Researcher: The target is a YgiT-family zinc finger/helix-turn-helix protein from Negativicutes, possibly one domain of it: MDDKEKKYDVETGEELVRDVRPMTISYAGHQMTFSMPGWYPKDNDEGTFTDDDMKVYDKALNQLKAESEHLLKPMEIRAIRKKLKLTQVQAGTILGGGKKAFQKYESDEILPSRAISNLLRVLAVQPSLLQTIM

The starting minibinder is: LPYLPPLLEAGKGSGLSEDELRDLAISFDAVIARLLKNQDIDDPDDQRRLSEQLYKELEEFIKKFPKATDEDARIFAQTKAPKAVQKFAQ

Predicted complex (target, then binder):
Amino acid sequence: MDDKEKKYDVETGEELVRDVRPMTISYAGHQMTFSMPGWYPKDNDEGTFTDDDMKVYDKALNQLKAESEHLLKPMEIRAIRKKLKLTQVQAGTILGGGKKAFQKYESDEILPSRAISNLLRVLAVQPSLLQTIM
Amino acid sequence: LPYLPPLLEAGKGSGLSEDELRDLAISFDAVIARLLKNQDIDDPDDQRRLSEQLYKELEEFIKKFPKATDEDARIFAQTKAPKAVQKFAQ
């Protein structure tokens, strides 16, 4: 094991190990527990986190928000966009949010609005309705 | 940078330079902004109160551990800020 895999907590002096442990997060009265990578002490789950670790945290929180507000998930948005035969730029231009919006929805960088999620649900049921907003 | 002056004061006994403390404040402001957005905390008074709380915690860390590096301070901030914002949002 090299020196990069050994860390000590500045506050406690405890040795930290690289691990993945459960973390519970909350949004709007809802909770989820997910697997959080980090540097953890042996005897508790009070870990420390790098920027890359926090990307995992951010994605979990986006998932919780999307579930709590019944928003479409990145893969669902991608599937509906492909069903409509639209590029990401076309989808953002026609359906709203701008040219970069669907790239960001599908990479889980930002969440869609409730309105865009509902519009995509309607169009997924009857794609011919796309003609009414073009 | 509205929280920089107290941070500079807190760091006077530490090994962190003024430039390092400024870079830390820029980084921490970005972390706080992202967390506030992710929890939809839009009220300016709530944003200010949370920011002040988080900076007070960072200042206390720097005073308690004056030999901490800028990396140590960034890790502390990244670890504590999500917990504080989560607790506030409950």
């Amino acid at each position: 094991m090299d020196d990069k895999e050994k860390k000590y907590d500045v506050e406690t002096g405890e040795e930290l190990v690289r691990d993945v442990r459960p973390m519970t997060i909350s949004y709007a009265g809802h909770q989820m527990t997910f697997s959080m990578p980090g540097w953890y002490p042996k005897d508790n789950d009070e870990g420390t986190f790098t920027d890359d670790d926090m990307k995992v945290y951010d994605k979990a929180l986006n998932q919780l928000k999307a579930e709590s507000e019944h928003l479409l998930k990145p893969m669902e948005i991608r599937a509906i966009r492909k069903k409509l035969k639209l590029t990401q730029v076309q989808a953002g231009t026609i359906l709203g949010g701008g040219k970069k919006a669907f790239q960001k929805y599908e990479s889980d960088e930002i969440l869609p609005s409730r309105a865009i999620s509902n519009l995509l649900r309607v169009l997924a049921v009857q794609p011919s309705l796309l003609q009414t907003i073009m | 940078l509205p929280y920089l002056p107290p941070l500079l004061e807190a760091g006077k006994g530490s090994g962190l330079s003024e430039d390092e403390l400024r870079d830390l404040a820029i980084s921490f402001d970005a972390v706080i902004a992202r967390l506030l957005k992710n929890q939809d905390i839009d009220d300016p008074d709530d944003q200010r109160r949370l920011s002040e709380q988080l900076y007070k915690e960072l200042e206390e860390f720097i005073k308690k551990f004056p030999k901490a590096t800028d990396e140590d301070a960034r890790i502390f901030a990244q670890t504590k800020a999500p917990k504080a914002v989560q607790k506030f949002a409950q």

Modeller: All structures and outcomes here are computed rather than measured, and real binding may differ.

Researcher: Evaluate the effect of the binder swaps p.Phe61Met/p.Asp72Glu on predicted affinity.

Modeller: Predicted affinity decreases. Originally, Phe61 rests against target Val10 and Glu11, and Asp72 against Val10. The variant has no reliable pose, and the swaps' effects can't be separated.

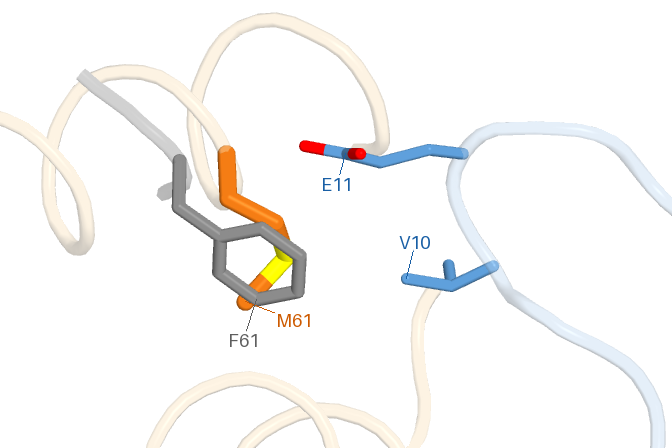
Binder p.Phe61Met near target Val10 and Glu11, with the old side chain gray, the new orange and target residues blue. Each close-up shows one of several predicted models, with close polar atoms joined by dashes; the text follows the consensus of the predictions, so the two can differ.

Researcher: Where does p.Pro82Phe/p.Lys83Pro stand relative to the running best?

Modeller: Behind it, in the prediction. In binder helix 4, Pro82 contacts target Met54 and Tyr57, and Lys83 forms a salt bridge with target Glu46. The variant's placement is uncertain. Proline at 83 removes the charge and may distort the helix, so phenylalanine needn't be responsible.

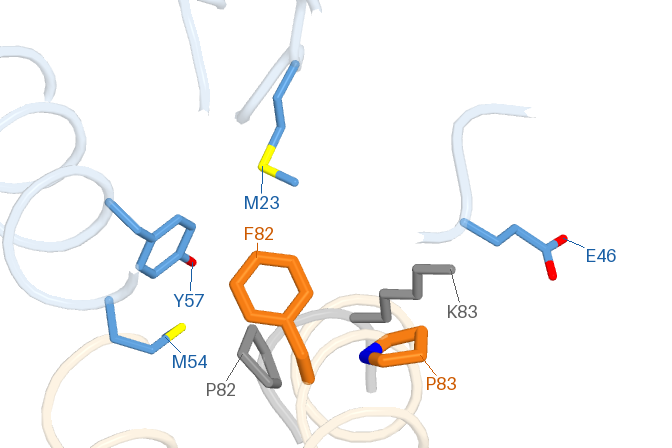
Binder p.Pro82Phe/p.Lys83Pro near target Met23, Glu46, Met54 and Tyr57.

Researcher: Is p.Asn38Leu/p.Gln90Ala expected to bind less well?

Modeller: Yes, less well. Binder Asn38 lies against target Leu61, while Gln90 only grazes target Ser26. Leucine might seem a natural partner for Leu61, but no dependable pose emerges to explain the loss.

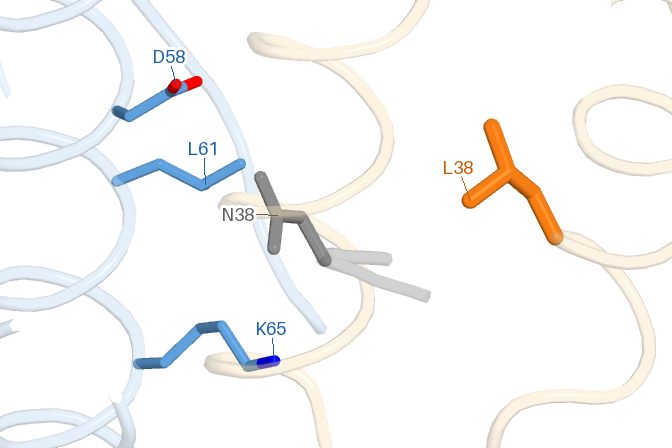
Binder p.Asn38Leu, overlaid on the earlier pose, near target Asp58, Leu61 and Lys65.

Researcher: Does p.Arg34Lys/p.Phe61Arg strengthen or weaken the modelled complex?

Modeller: It weakens it, leaving the pose unresolved. Binder Arg34 pairs with target Asp58. Lysine keeps the charge but lacks arginine's forked hydrogen-bonding tip, and Arg61 puts charge beside the target's nonpolar Val10. Either could hurt.

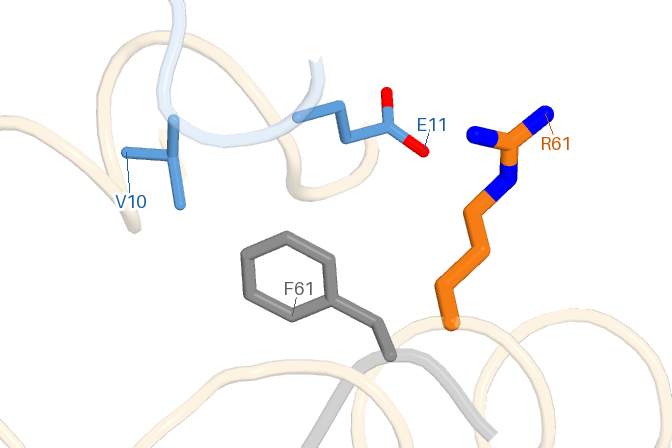
Binder p.Phe61Arg, overlaid on the earlier pose, near target Val10 and Glu11.

Researcher: Gain, loss or no change from p.Phe61Leu/p.Pro82Asp?

Modeller: A predicted loss, without a trustworthy pose. Leucine offers target Val10 less surface than the ring does, and aspartate brings charge toward target Met54 and Tyr57, where burying it could be costly.

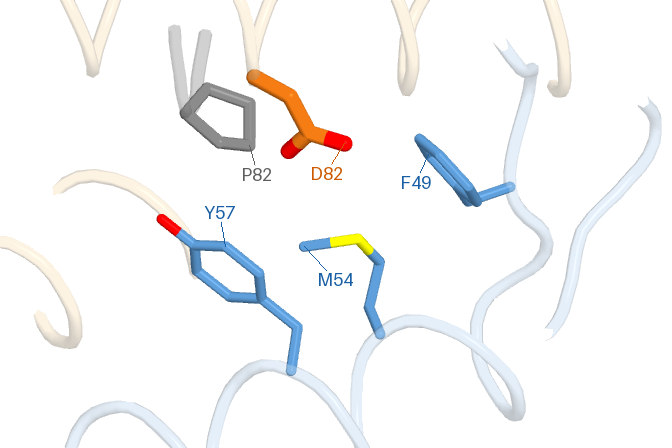
Binder p.Pro82Asp near target Phe49, Met54 and Tyr57.

Researcher: With p.Lys37Glu/p.Asn38Gly, does the modelled binder hold on any differently?

Modeller: Yes, it loses hold and has no clear placement. Binder Lys37 only brushes target Lys65, so an acid looks reasonable there. However, glycine removes the side chain touching target Leu61 and may loosen binder helix 2.

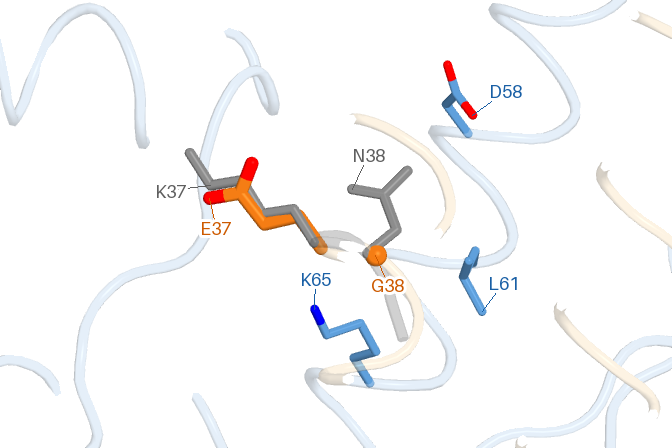
Binder p.Lys37Glu/p.Asn38Gly, overlaid on the earlier pose, near target Asp58, Leu61 and Lys65.

Researcher: How does p.Phe65Ile affect affinity?

Modeller: Predicted affinity decreases, and the pose becomes uncertain. Binder Phe65 reaches from a loop to target Val10 and Glu11. Isoleucine is also hydrophobic, so this lone swap suggests that the ring's size or flatness matters.

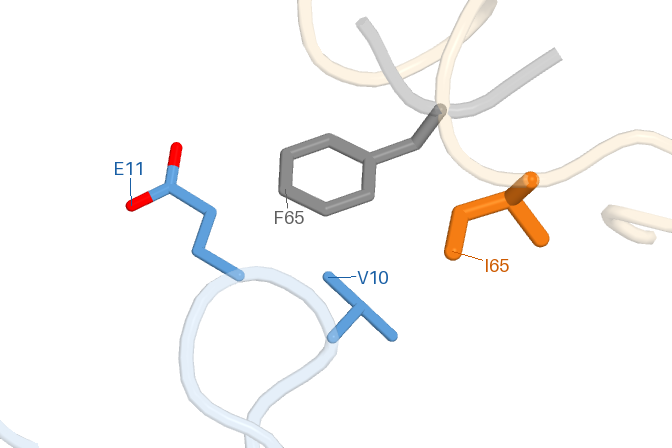
Binder p.Phe65Ile near target Val10 and Glu11.

Researcher: Where does p.Asp40Asn/p.Phe76Tyr stand?

Modeller: Ahead in predicted binding, so both swaps carry forward. Binder Asn40 keeps aspartate's hydrogen bond to target Tyr27, giving up a salt bridge with target Lys65 but escaping the like charge of target Glu69. That relief may help. Tyr76 contacts target Glu11 as phenylalanine does, and binder Gln86 loses its hydrogen bond to target Tyr57.

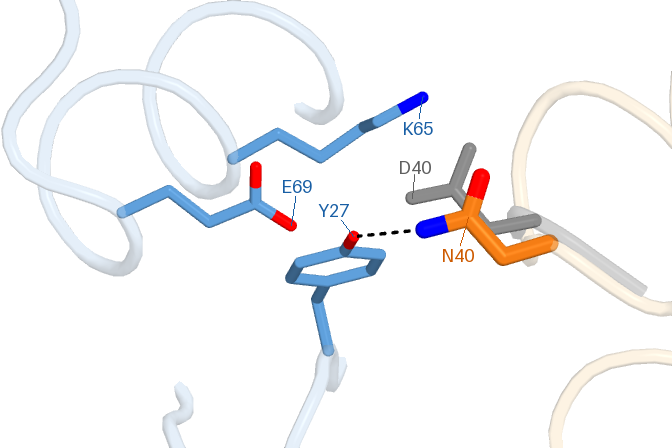
Binder p.Asp40Asn near target Tyr27, Lys65 and Glu69.

Researcher: Is p.Asn38Gln predicted to bind less well than that running best?

Modeller: No, it is predicted to bind better, and it stays. Binder residue 38 still touches target Leu61 and hydrogen-bonds through its backbone to target Lys65. Glutamine's extra carbon apparently lets it add a hydrogen bond to target Asp58.

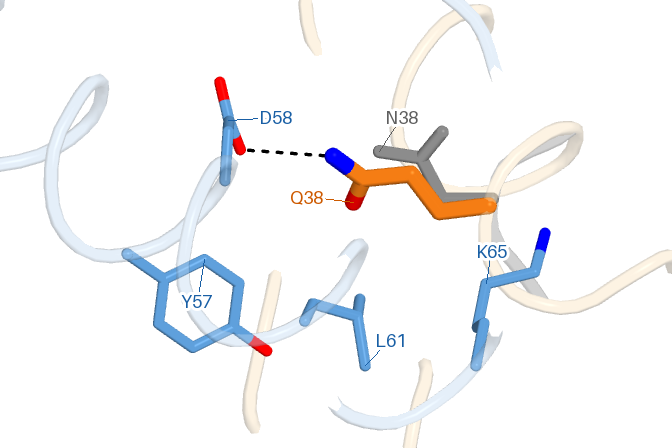
Binder p.Asn38Gln near target Tyr57, Asp58, Leu61 and Lys65.

Researcher: Does p.Phe61Trp/p.Asp72Gln strengthen or weaken the complex?

Modeller: It weakens the modelled complex greatly, and no credible pose remains. Both original binder residues touch target Val10. Tryptophan may be too bulky there, though Gln72 could also contribute.

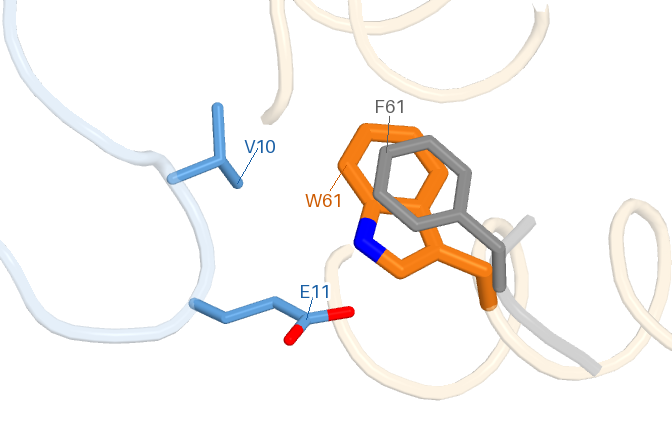
Binder p.Phe61Trp near target Val10 and Glu11.

Researcher: Gain, loss or no change from p.Gln90Tyr?

Modeller: A large predicted loss. At the binder's C-terminus, both glutamine and tyrosine hydrogen-bond to target Ser26, so the contacts don't explain it.

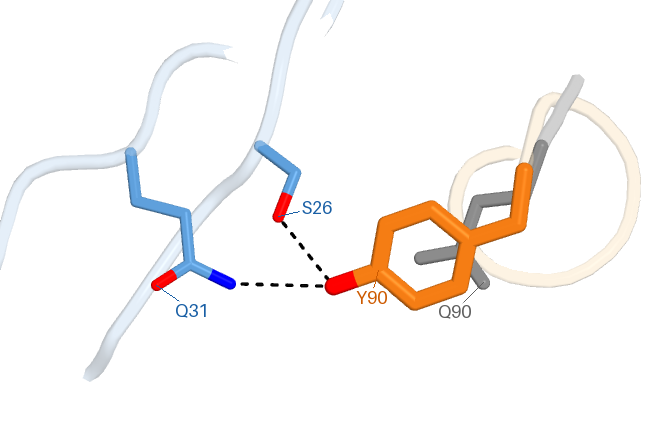
Binder p.Gln90Tyr near target Ser26 and Gln31.

Researcher: Does p.Asp72Glu/p.Pro82Met change the binder's hold?

Modeller: Yes, it is predicted to hold on better and becomes the running best. Here binder Pro82 touches only target Tyr57, whereas Met82 reaches Met23, Phe49, Met54 and Tyr57. A flexible hydrophobic chain plausibly fills that patch, although neither swap is isolated. Glu72 retains the contact with target Val10. Elsewhere, binder Lys83 gains a hydrogen bond to the target's Gly47 backbone, while binder Lys80 loses its salt bridge with target Glu11.

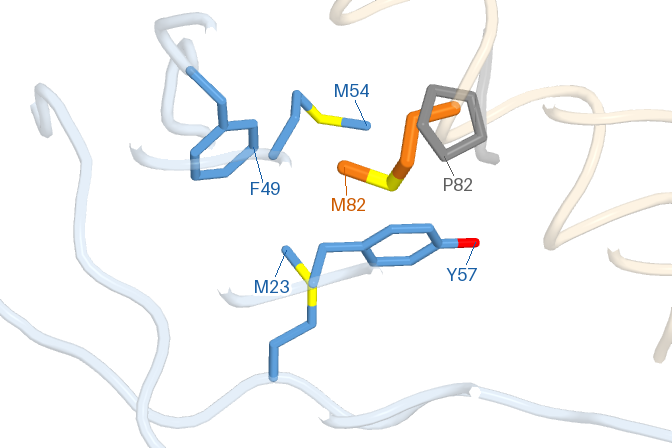
Binder p.Pro82Met near target Met23, Phe49, Met54 and Tyr57.

Researcher: Evaluate the effect of p.Lys80Ala on affinity.

Modeller: No discernible effect is predicted, so lysine stays. Binder Lys80 now only skims target Glu11, and alanine makes no lasting contact, so there is probably little to lose.

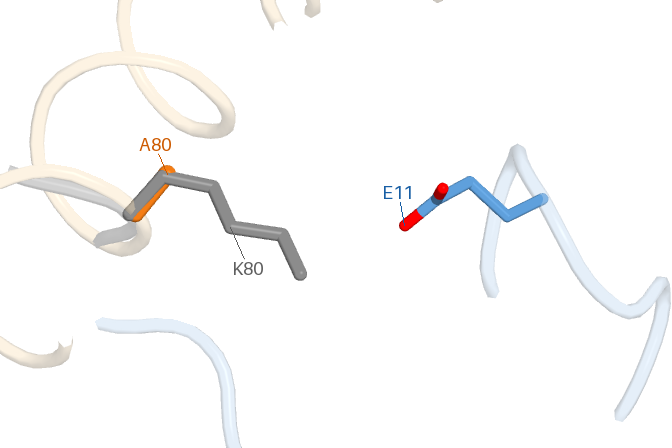
Binder p.Lys80Ala near target Glu11.

Researcher: Where does p.Thr79Tyr stand relative to the running best?

Modeller: Level in the prediction, and it isn't kept. Binder Thr79 touches target Thr48 and Phe49 and hydrogen-bonds to Phe49's backbone. Tyrosine still touches Phe49 but bonds to target Glu46 instead, while binder Lys83 loses its bond to Gly47. The changes may cancel.

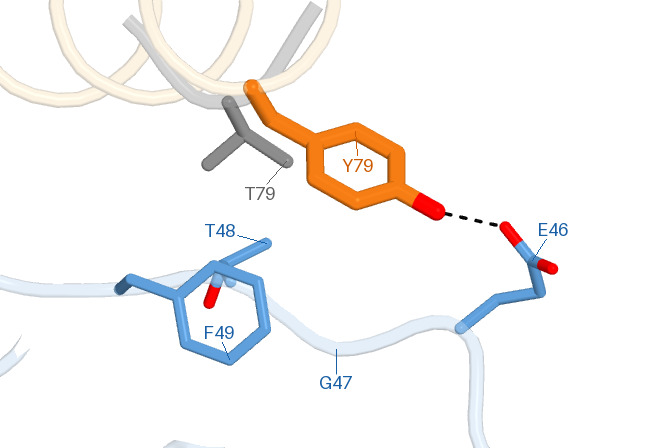
Binder p.Thr79Tyr near target Glu46, Gly47, Thr48 and Phe49.

Researcher: Is p.Ala68Val expected to bind less well?

Modeller: No, just as well, and alanine remains. Either residue in this binder loop scarcely reaches target Val10, so the added bulk seems to go unused.

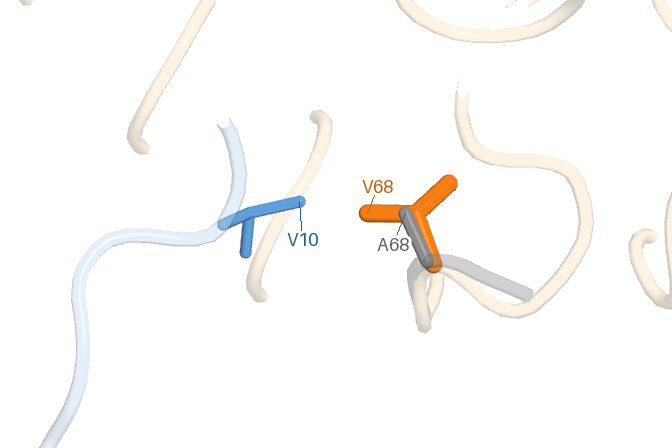
Binder p.Ala68Val near target Val10.

Researcher: Does p.Gln78Ser/p.Gln90Thr strengthen or weaken the modelled complex?

Modeller: Neither, so both are set aside. Shortening binder Gln78 sacrifices contact with target Met54 and a hydrogen bond to the target's Phe49 backbone. Binder Arg74 also loses its salt bridge with target Asp51. Thr90 bonds to target Ser26, which Gln90 only grazes here, and may compensate.

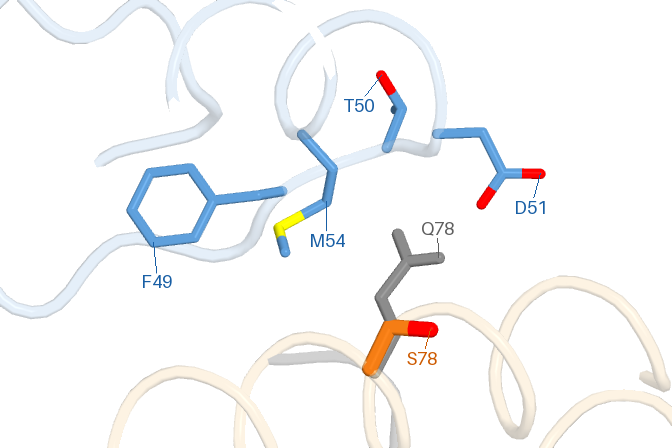
Binder p.Gln78Ser near target Phe49, Thr50, Asp51 and Met54.

Researcher: Gain, loss or no change from p.Lys83Asp?

Modeller: No predicted change, so lysine is retained. Aspartate forfeits both the salt bridge with target Glu46 and the hydrogen bond to target Gly47. Those links may be worth little, or be offset by binder Gln78's new bond to target Asp51.

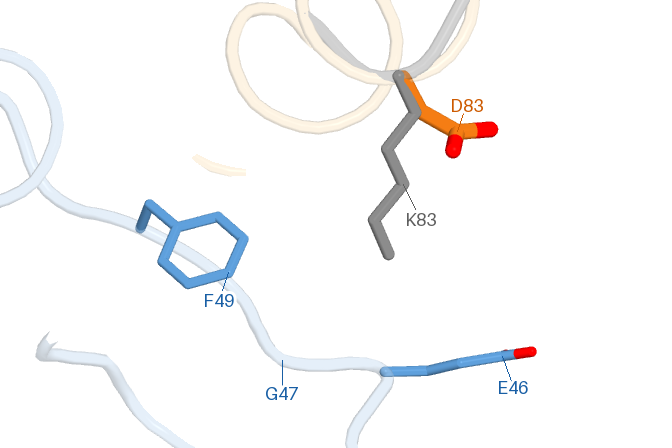
Binder p.Lys83Asp near target Glu46, Gly47 and Phe49.

Researcher: With p.Tyr76Phe, does the binder hold on any differently?

Modeller: Not really; the predicted hold is the same, and tyrosine stays. Both rings lie against target Glu11. The hydroxyl seems dispensable, suggesting that binder Asn40 drove their earlier joint gain, though the background has since changed.

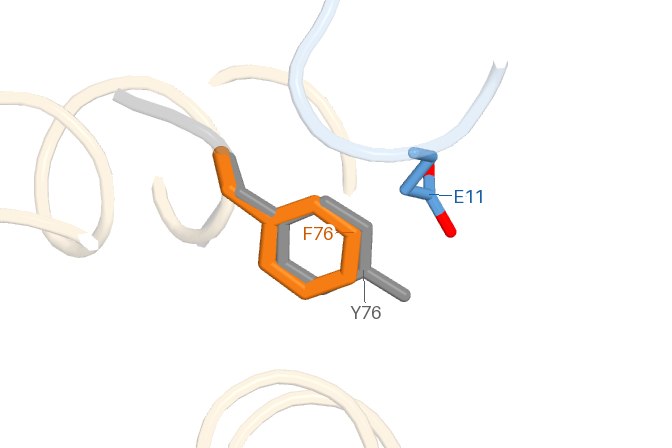
Binder p.Tyr76Phe near target Glu11.

Researcher: How does p.Pro6Glu/p.Gln38Asn affect affinity?

Modeller: There is no discernible predicted effect, and neither is kept. Binder position 6 has no steady target contact either way. Asn38 loses target Asp58 and Leu61, but binder Gln39 takes over the Leu61 contact. That rearrangement or Glu6 may compensate, or glutamine's earlier advantage may depend on context.

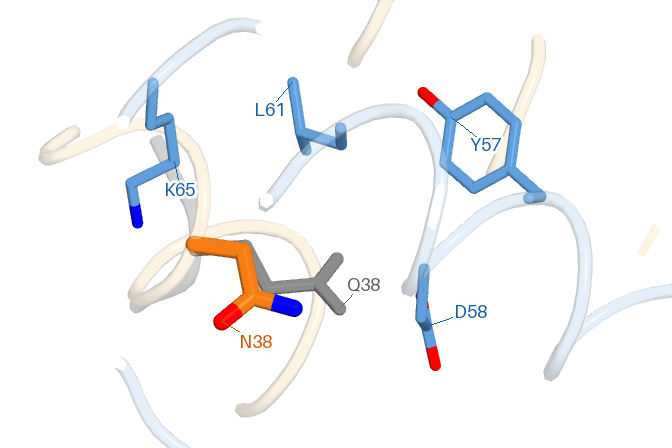
Binder p.Gln38Asn near target Tyr57, Asp58, Leu61 and Lys65.

Researcher: Which design is best overall?

Modeller: The one carrying p.Asn38Gln/p.Asp40Asn/p.Asp72Glu/p.Phe76Tyr/p.Pro82Met, with a confident interface and far better predicted binding than the start: LPYLPPLLEAGKGSGLSEDELRDLAISFDAVIARLLKQQNIDDPDDQRRLSEQLYKELEEFIKKFPKATDEEARIYAQTKAMKAVQKFAQ

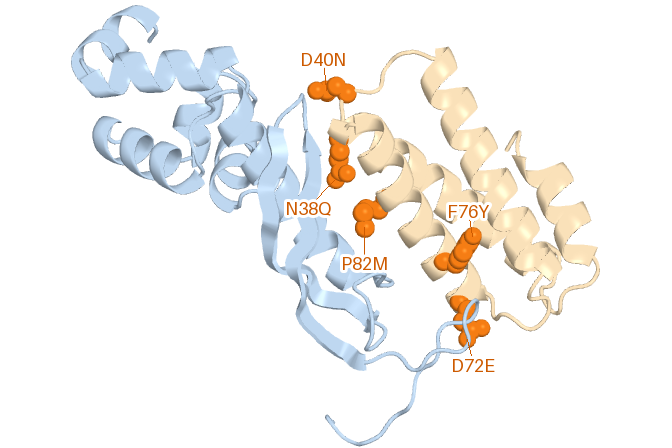
The final complex, with the target pale blue, the binder pale orange and changed side chains as orange spheres.

Researcher: What does this target want from a binder?

Modeller: The predictions favor phenylalanines at binder 61 and 65 against target Val10 and Glu11, with either phenylalanine or tyrosine at 76. The evidence is cleanest for 65, since 61 only changes in pairs. They also favor flexible, hydrophobic Met82 in the target's Met23, Phe49, Met54 and Tyr57 patch, introduced together with Glu72.

On the polar side, they favor binder Arg34 and, in at least one background, Gln38 facing target Asp58, with neutral Asn40 at target Tyr27. Binder Gln39 and Gln86 bond to the target's Ser26 backbone, but are untested. Binder positions 68, 78, 79, 80 and 83 tolerate some change.

The predictions argue against isoleucine at binder 65, tyrosine at 90 and replacing Phe61. More tentatively, since these come from paired swaps, they disfavor an acid at 40 or 82, leucine or glycine at 38, and proline at 83.